# Reshaping a nanobody's interface with a DUF2267 protein

The target is a DUF2267 domain-containing protein from Alphaproteobacteria, or possibly one domain of it. Its binding site is a mostly helical, largely nonpolar surface bordered by glycine-containing loops.

Target sequence: MRQDSRMQELIDRIVTASGLSPEKAEKGLGIMLNLIQTQGNQNKVQELFDKLPGAAELARAQGGDGAGKGGGGLLGMLAGGMMGGPLAAISKLSAAGLSMDQIKALGTTTLDYAKEKAGAPLVKEVAGSIPGLSGYV

The binder is a 117-residue nanobody (VHH).

Starting sequence: QVQLQESGGGLVEAGGSLRLSCLGSGLVSSLMYMGWFRQAPGKEREFVASINLKSGSTNYADSVKGRFTISRDNAKNTVYLQMSSLKPEDTAVYYCAGLKPDLSLVWGQGTQVTVSS

Backbone model:
Amino acid sequence: MRQDSRMQELIDRIVTASGLSPEKAEKGLGIMLNLIQTQGNQNKVQELFDKLPGAAELARAQGGDGAGKGGGGLLGMLAGGMMGGPLAAISKLSAAGLSMDQIKALGTTTLDYAKEKAGAPLVKEVAGSIPGLSGYV
Amino acid sequence: QVQLQESGGGLVEAGGSLRLSCLGSGLVSSLMYMGWFRQAPGKEREFVASINLKSGSTNYADSVKGRFTISRDNAKNTVYLQMSSLKPEDTAVYYCAGLKPDLSLVWGQGTQVTVSS
């Protein structure tokens, strides 16, 4: 199975900013995108992800447990491992081996990239409604 | 510095109720979130519930929605987990956690909950 490279530019920026390995940067990005997908306003999240090709796939990979088994709905898929909001997301990032400084670099880099691709107003609207991310927009 | 201490665990029959408490000490007013995780033998620690300490907004794992309620008493620096309709699969060590503004996590020592059938 080939990895989708549409997010490679962002992964590369995260590696540069954080010092993470490419593998950890991709995993951390997926966890953060899943947080945004599950905790943000759904209409605005959809609009944001339309401007970030590959983001929904990375988010789903980190939340993609058995929500699809037995014909589960979209909410089940989106609610995977990130239903607990920022507390759960930070716990998962820390368990993946990211330090606090690396988590901050991941967050800053991801939101700056999103602003570049989708415009600051949309990103502020989505991330501003998610505690723990609102200070980065 | 923040320390967290859980209490209220114990043995309860299926269908019963327990209330867990998590007492914070130190700079507890700086925490953004507090919440609960649990770990059953041989399983990974899983998220149970959280509360935003400023807004009061809550999140729950699907497996506990409708049965567990997280609440807070800011005057006592305490967060509670009211557990009802307990099932044997709720048996686990329950850990309190807090999220600091610097994004670091604080963990308690855990309290055992055992639900007998």

Residues are numbered sequentially along each chain, not by an antibody scheme. All structures were modeled, and all binding outcomes are predictions drawn from them rather than measurements.

In the starting model, the binder's framework residue F37 lay against target L87 and S91, and F47 against target G84 and A88. In CDR1, Y33 met target P86 and P131. In CDR2, S50 touched target L87 and hydrogen-bonded to the backbone of G84, a residue that binder N59 also contacted. In CDR3, L99 covered target P86, L87 and I90, L103 reached I90, and L105 rested on I90 and S91.

Every substitution was made in the binder, and each variant was compared with the baseline, meaning the best design up to that point.

## 1. Y33W/L105N

When Y33W/L105N was introduced into the starting design, predicted binding declined. The variant could not be placed reliably on the target, so its new contacts are unknown. Tryptophan may have been too bulky beside target P86 and P131, or the polar asparagine may have been a poor replacement for leucine against target I90. Neither substitution was kept.

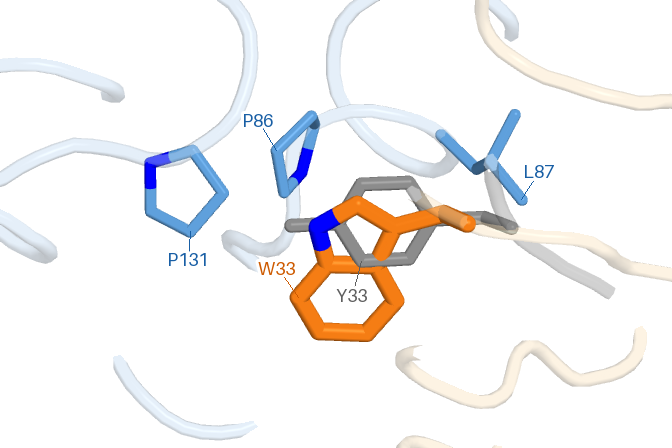
Y33W near target P86, L87 and P131, with the old side chain in gray, the new one in orange and target residues in blue. These views use one predicted model apiece and draw its polar contacts as dashes; the discussion ignores those that don't recur across predictions.

## 2. P101Y

Bearing P101Y, the binder was predicted to bind far more strongly. The contacts do not explain this: neither proline nor tyrosine at this CDR3 position touched the target consistently, and binder L103 lost its contact with target I90. Proline restricts the backbone, so replacing it may have let the loop settle differently. P101Y was carried into the new baseline.

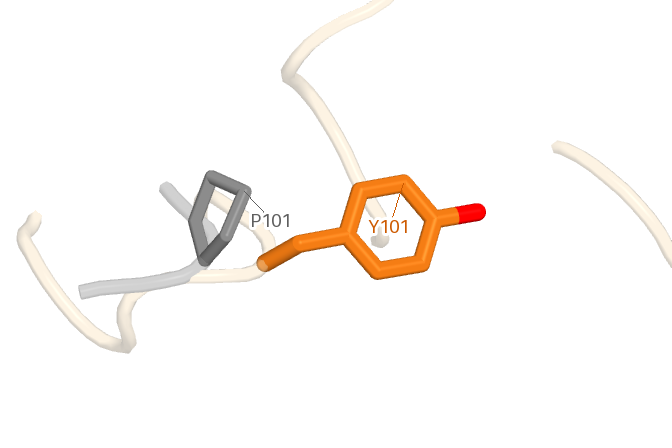
P101Y, with no target residue close enough to be drawn.

## 3. N59T/S104G

The N59T/S104G variant was classed as roughly neutral for predicted affinity. Binder N59 had been hydrogen-bonding to target Q39 and resting on G84. The shorter threonine gave up that bond but lay against target M83 and G84. At binder position 104, serine and glycine both only grazed target M100. The bond to Q39 therefore looked dispensable or easily compensated, and the baseline stayed as it was.

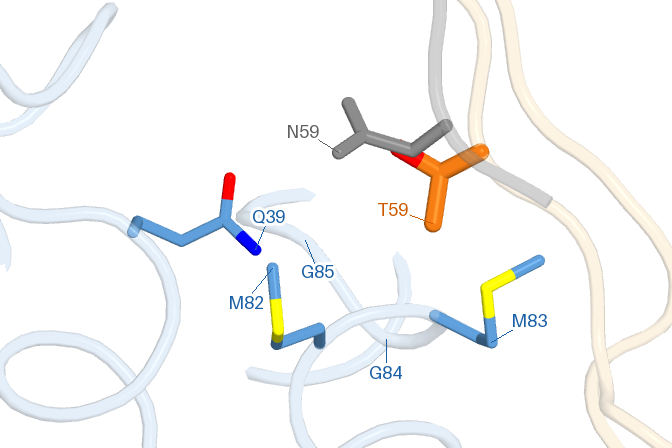
N59T beside target Q39, M83 and G84.

## 4. G98D/L103F

The predicted effect of G98D/L103F, judged against the baseline, was a large reduction in binding. In the baseline's CDR3, G98 lightly brushed target L87 and L103 sat against target Y136. The variant gave no dependable model of the complex. Aspartate would put a charge near a nonpolar leucine and remove glycine's backbone freedom, while phenylalanine would need more room than leucine. Either could have been responsible, and both were dropped.

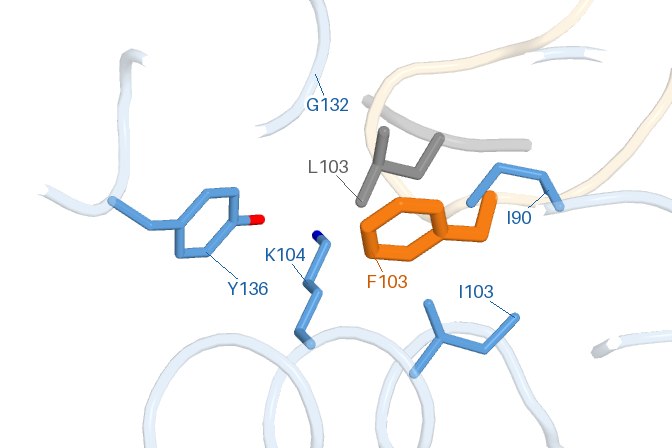
L103F, with the variant laid onto the earlier design's pose, near target I90, I103, K104 and Y136.

## 5. L99F/L103G

L99F/L103G was expected to weaken the complex greatly. No trustworthy binding arrangement emerged. Binder L99 had fitted against target P86, L87 and I90, where a rigid aromatic ring may not follow the surface as a branched leucine does. Glycine at binder position 103 also removed the side chain that had met target Y136. The two effects could not be separated, and the pair was discarded.

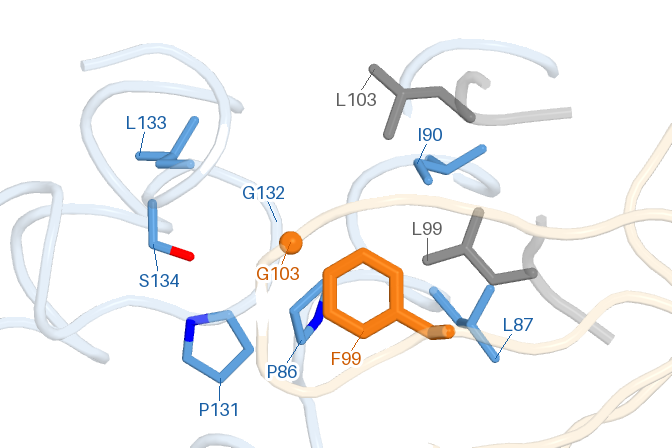
L99F/L103G, shown with target residues including P86, L87, I90 and P131.

## 6. S104G

When S104G alone was introduced into the baseline, predicted binding held about steady. As in variant 3, this CDR3 position made only marginal contact with target M100, with or without a side chain. The serine hydroxyl apparently contributed little, which also suggested that N59T had been close to neutral in that earlier pair. S104 was retained.

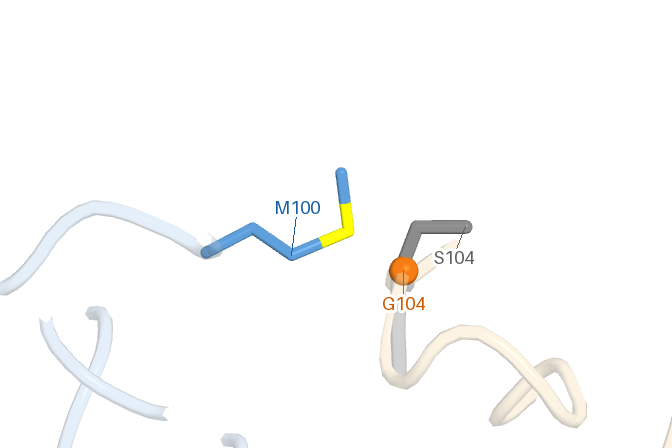
S104G next to target M100.

## 7. L99R

Bearing L99R, the binder was predicted to bind far less strongly. The leucine's contacts with target P86, L87 and I90 gave way to a complex too uncertain to interpret. This single substitution showed that position 99 was sensitive in its own right. Those target side chains offer no partner for a positive charge, and burying one among them is costly. Together with variant 5, this suggested a need for a nonpolar side chain of about leucine's shape, and L99 stayed.

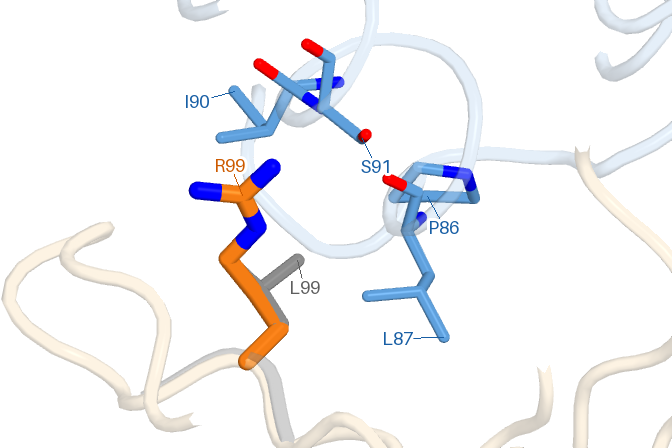
L99R, with the variant laid onto the earlier design's pose, near target P86, L87, I90 and S91.

## 8. N59G

N59G fell into the neutral class for predicted affinity. Glycine lost both the hydrogen bond to target Q39 and the packing against G84, leaving only a faint touch on target M83. A modeled hydrogen bond is not necessarily a valuable one, since an exposed polar group can bond to water about as well. The baseline was unchanged.

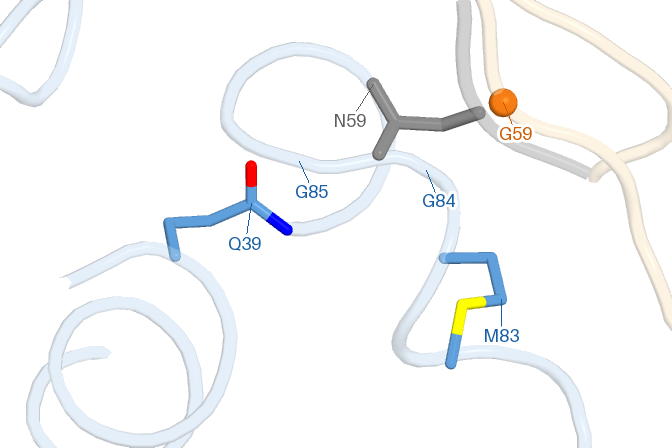
N59G near target Q39, M83, G84 and G85.

## 9. Y33H

Judged against the baseline, the effect of Y33H was a reduction in predicted binding. Binder Y33 had spanned target P86, L87 and P131, whereas histidine kept only P86. Aromatic rings pack well against proline, and the smaller, more polar imidazole probably could not bridge from the helix to the neighboring loop. Y33 was kept.

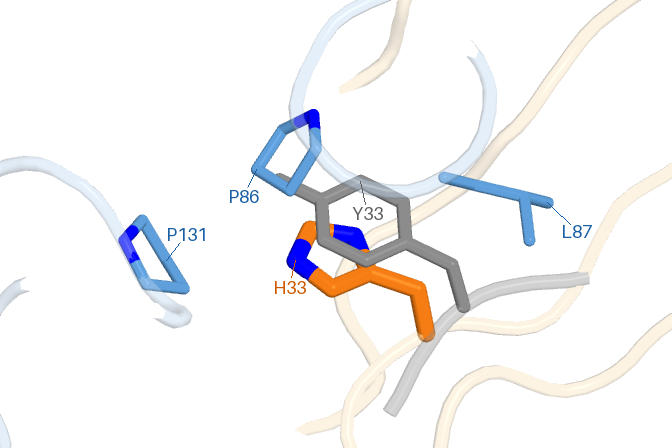
Y33H with target P86, L87 and P131.

## 10. M32Y/Y33D

M32Y/Y33D was expected to weaken the complex. Tyrosine at binder position 32 preserved methionine's packing on target P131 and G132 and added hydrogen bonding to their backbone. Binder L103 also regained target I90. However, aspartate at position 33 only skimmed target P86 and L87 and no longer reached P131. Losing the ring plausibly outweighed the gains, in line with Y33H, although neither substitution was tested alone. The pair was not adopted.

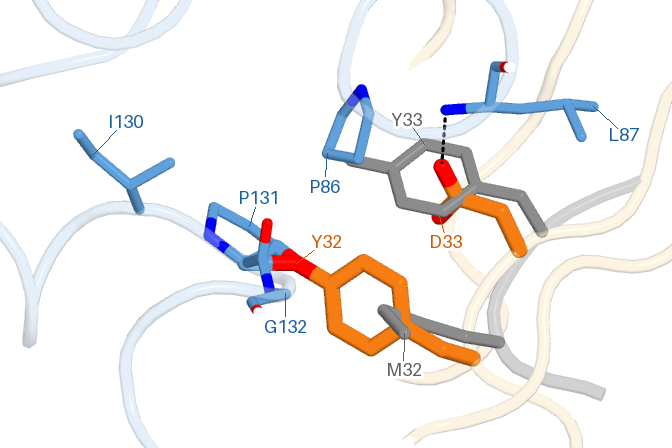
M32Y/Y33D near target P86, L87, P131 and G132.

## 11. N52F/N59T

When N52F/N59T was introduced into the baseline, predicted binding improved greatly. In CDR2, N52 had hardly reached target P131, but phenylalanine lay against both P131 and G132. Proline's ring and glycine's exposed backbone suit a flat aromatic side chain. Binder T59 kept the contact with target G84 and lost the bond to Q39.

Other contacts shifted too. Binder Y33 gained a hydrogen bond to the backbone of target P131, the backbone of binder Y101 bonded to target Y136, and binder M32 lost its contact with P131. Position 59 had seemed tolerant, which makes the new ring a plausible explanation, but N52F was never tested alone and the gain belongs to the pair. Both were carried forward, joining P101Y in the baseline.

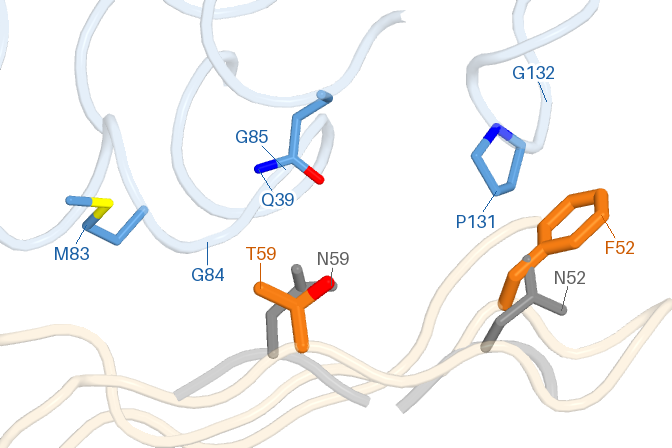
N52F/N59T with target Q39, M83, G84, P131 and G132.

## 12. S104A

Bearing S104A, the binder was predicted to bind with about the same strength. Alanine, like serine, made only glancing contact with target M100, and nearby binder D102 lost its own packing on that residue. With serine, glycine and alanine all behaving alike, position 104 appeared to be peripheral. The substitution was not kept.

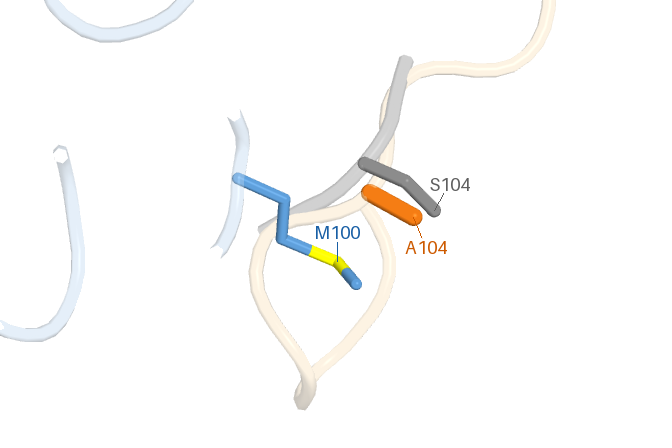
S104A next to target M100.

## 13. S55G

S55G was classed as approximately neutral for predicted affinity. Neither serine nor glycine at this CDR2 position had a lasting contact with the target. Proline at position 101 had lacked one too, so a position away from the target can matter, but here any added flexibility seemed to make little difference. S55 remained.

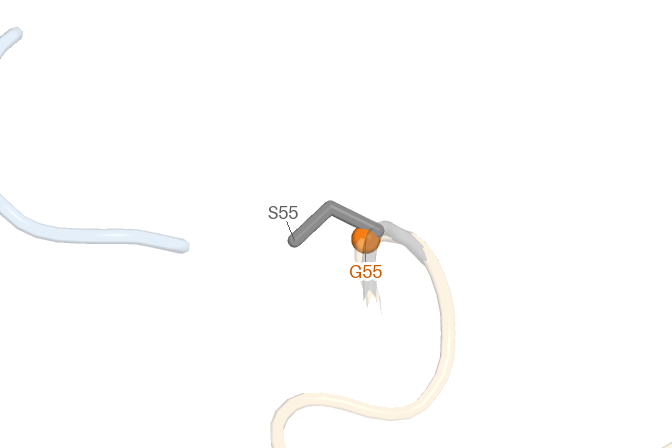
S55G, with no target residue near enough to be shown.

## 14. L99S/L105G

The predicted effect of L99S/L105G on binding was a large reduction relative to the baseline. The binder's two leucines had together covered target P86, L87, I90 and S91, and without them no convincing docked arrangement was found. Serine and glycine offer little nonpolar surface, so the loss of hydrophobic packing around target I90 was the likely cause, though each substitution's share is unknown. Both leucines were retained.

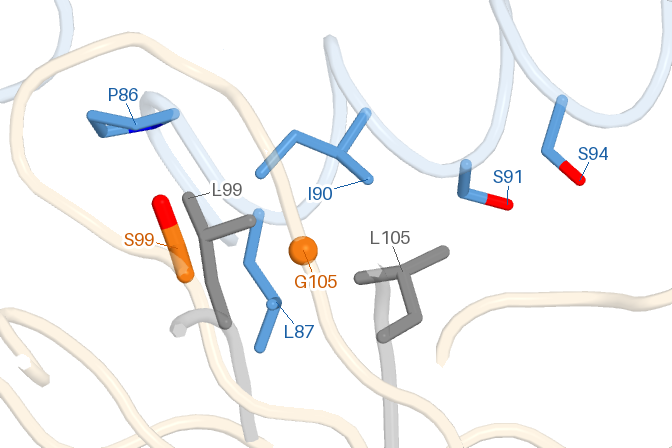
L99S/L105G near target P86, L87, I90, S91 and S94.

## 15. D102S

D102S was expected to leave the complex about as stable as before. Binder D102 had rested against target M100, while serine only brushed M100 and K104. Despite that nearby target lysine, the aspartate's negative charge did not appear to be needed. The baseline kept D102.

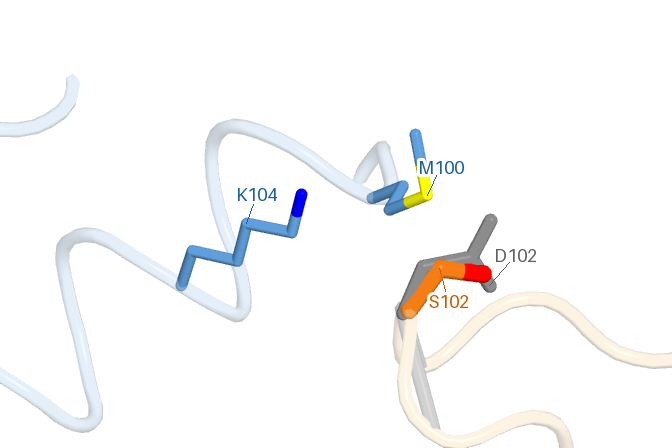
D102S beside target M100 and K104.

## 16. Y33F/L105V

When Y33F/L105V was introduced into the baseline, predicted binding declined. Phenylalanine still covered target P86 and P131 and also touched G132, but without a hydroxyl it lost the hydrogen bond to the P131 backbone. The shorter valine scarcely reached target I90 and S91, and binder S50 lost its bond to the backbone of target G84. Conservative substitutions thus cost both polar contacts and packing, though which loss mattered more was unresolved. Neither was kept.

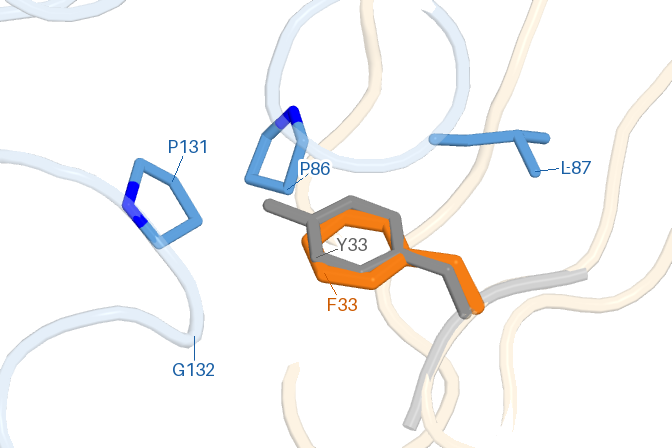
Y33F with target P86, L87, P131 and G132.

## 17. M32A/T59N

Bearing M32A/T59N, the binder was predicted to bind less strongly. Alanine at position 32 lost methionine's contact with target G132. Asparagine at position 59 restored the hydrogen bond to target Q39 and lay against M83 and G84. Elsewhere, binder A97 gained contact with target L87, and binder D102 lost M100. The earlier tolerance at position 59 hints that shortening M32 was the cost, but this pair could not establish it. The baseline stood.

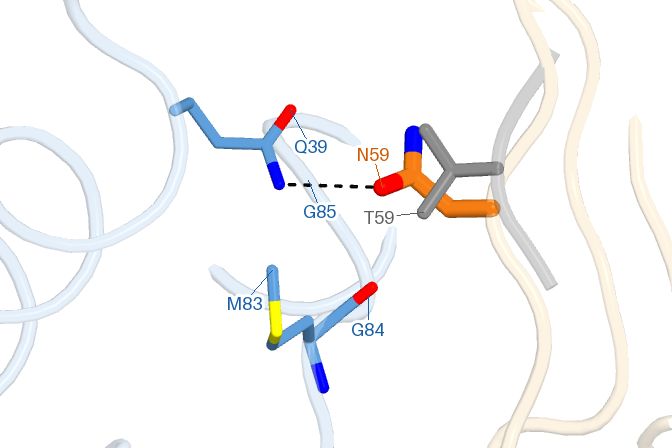
T59N near target Q39, M83, G84 and G85.

## The resulting design

The best design overall was variant 11, which carried N52F/N59T/P101Y. It was predicted to bind far more strongly than the starting nanobody, and its interface was modeled with confidence.

Final sequence: QVQLQESGGGLVEAGGSLRLSCLGSGLVSSLMYMGWFRQAPGKEREFVASIFLKSGSTTYADSVKGRFTISRDNAKNTVYLQMSSLKPEDTAVYYCAGLKYDLSLVWGQGTQVTVSS

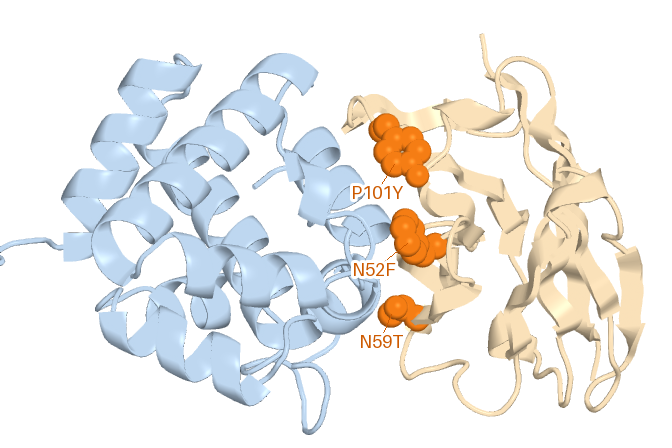
The whole final complex, with the target in pale blue, the binder in pale orange and the side chains that differ from the start as orange spheres.

## What this target wants from a binder

The predictions favor nonpolar coverage of the target helix around P86, L87, I90 and S91, supplied by leucines at binder positions 99 and 105. Binder F37, F47 and S50 also contacted this helix, and L103 met target Y136. The first three were never varied, and L103 was changed only in pairs.

At the target's P131–G132 loop, the predictions favor aromatic packing. Tyrosine did best at binder position 33, where it spanned target P86 and P131 and bonded to the loop's backbone. Phenylalanine at 52, introduced with threonine at 59, lay on the same loop, as did methionine at 32. Tyrosine was strongly favored over proline at binder position 101, possibly through the shape of CDR3.

Binder positions 55, 59, 102 and 104 tolerated the small side chains tried, and a hydrogen bond to target Q39 brought no evident benefit. The predictions argue against placing charge on the nonpolar helix face, shrinking or enlarging the CDR3 leucines that cover it, and giving up the tyrosine at position 33.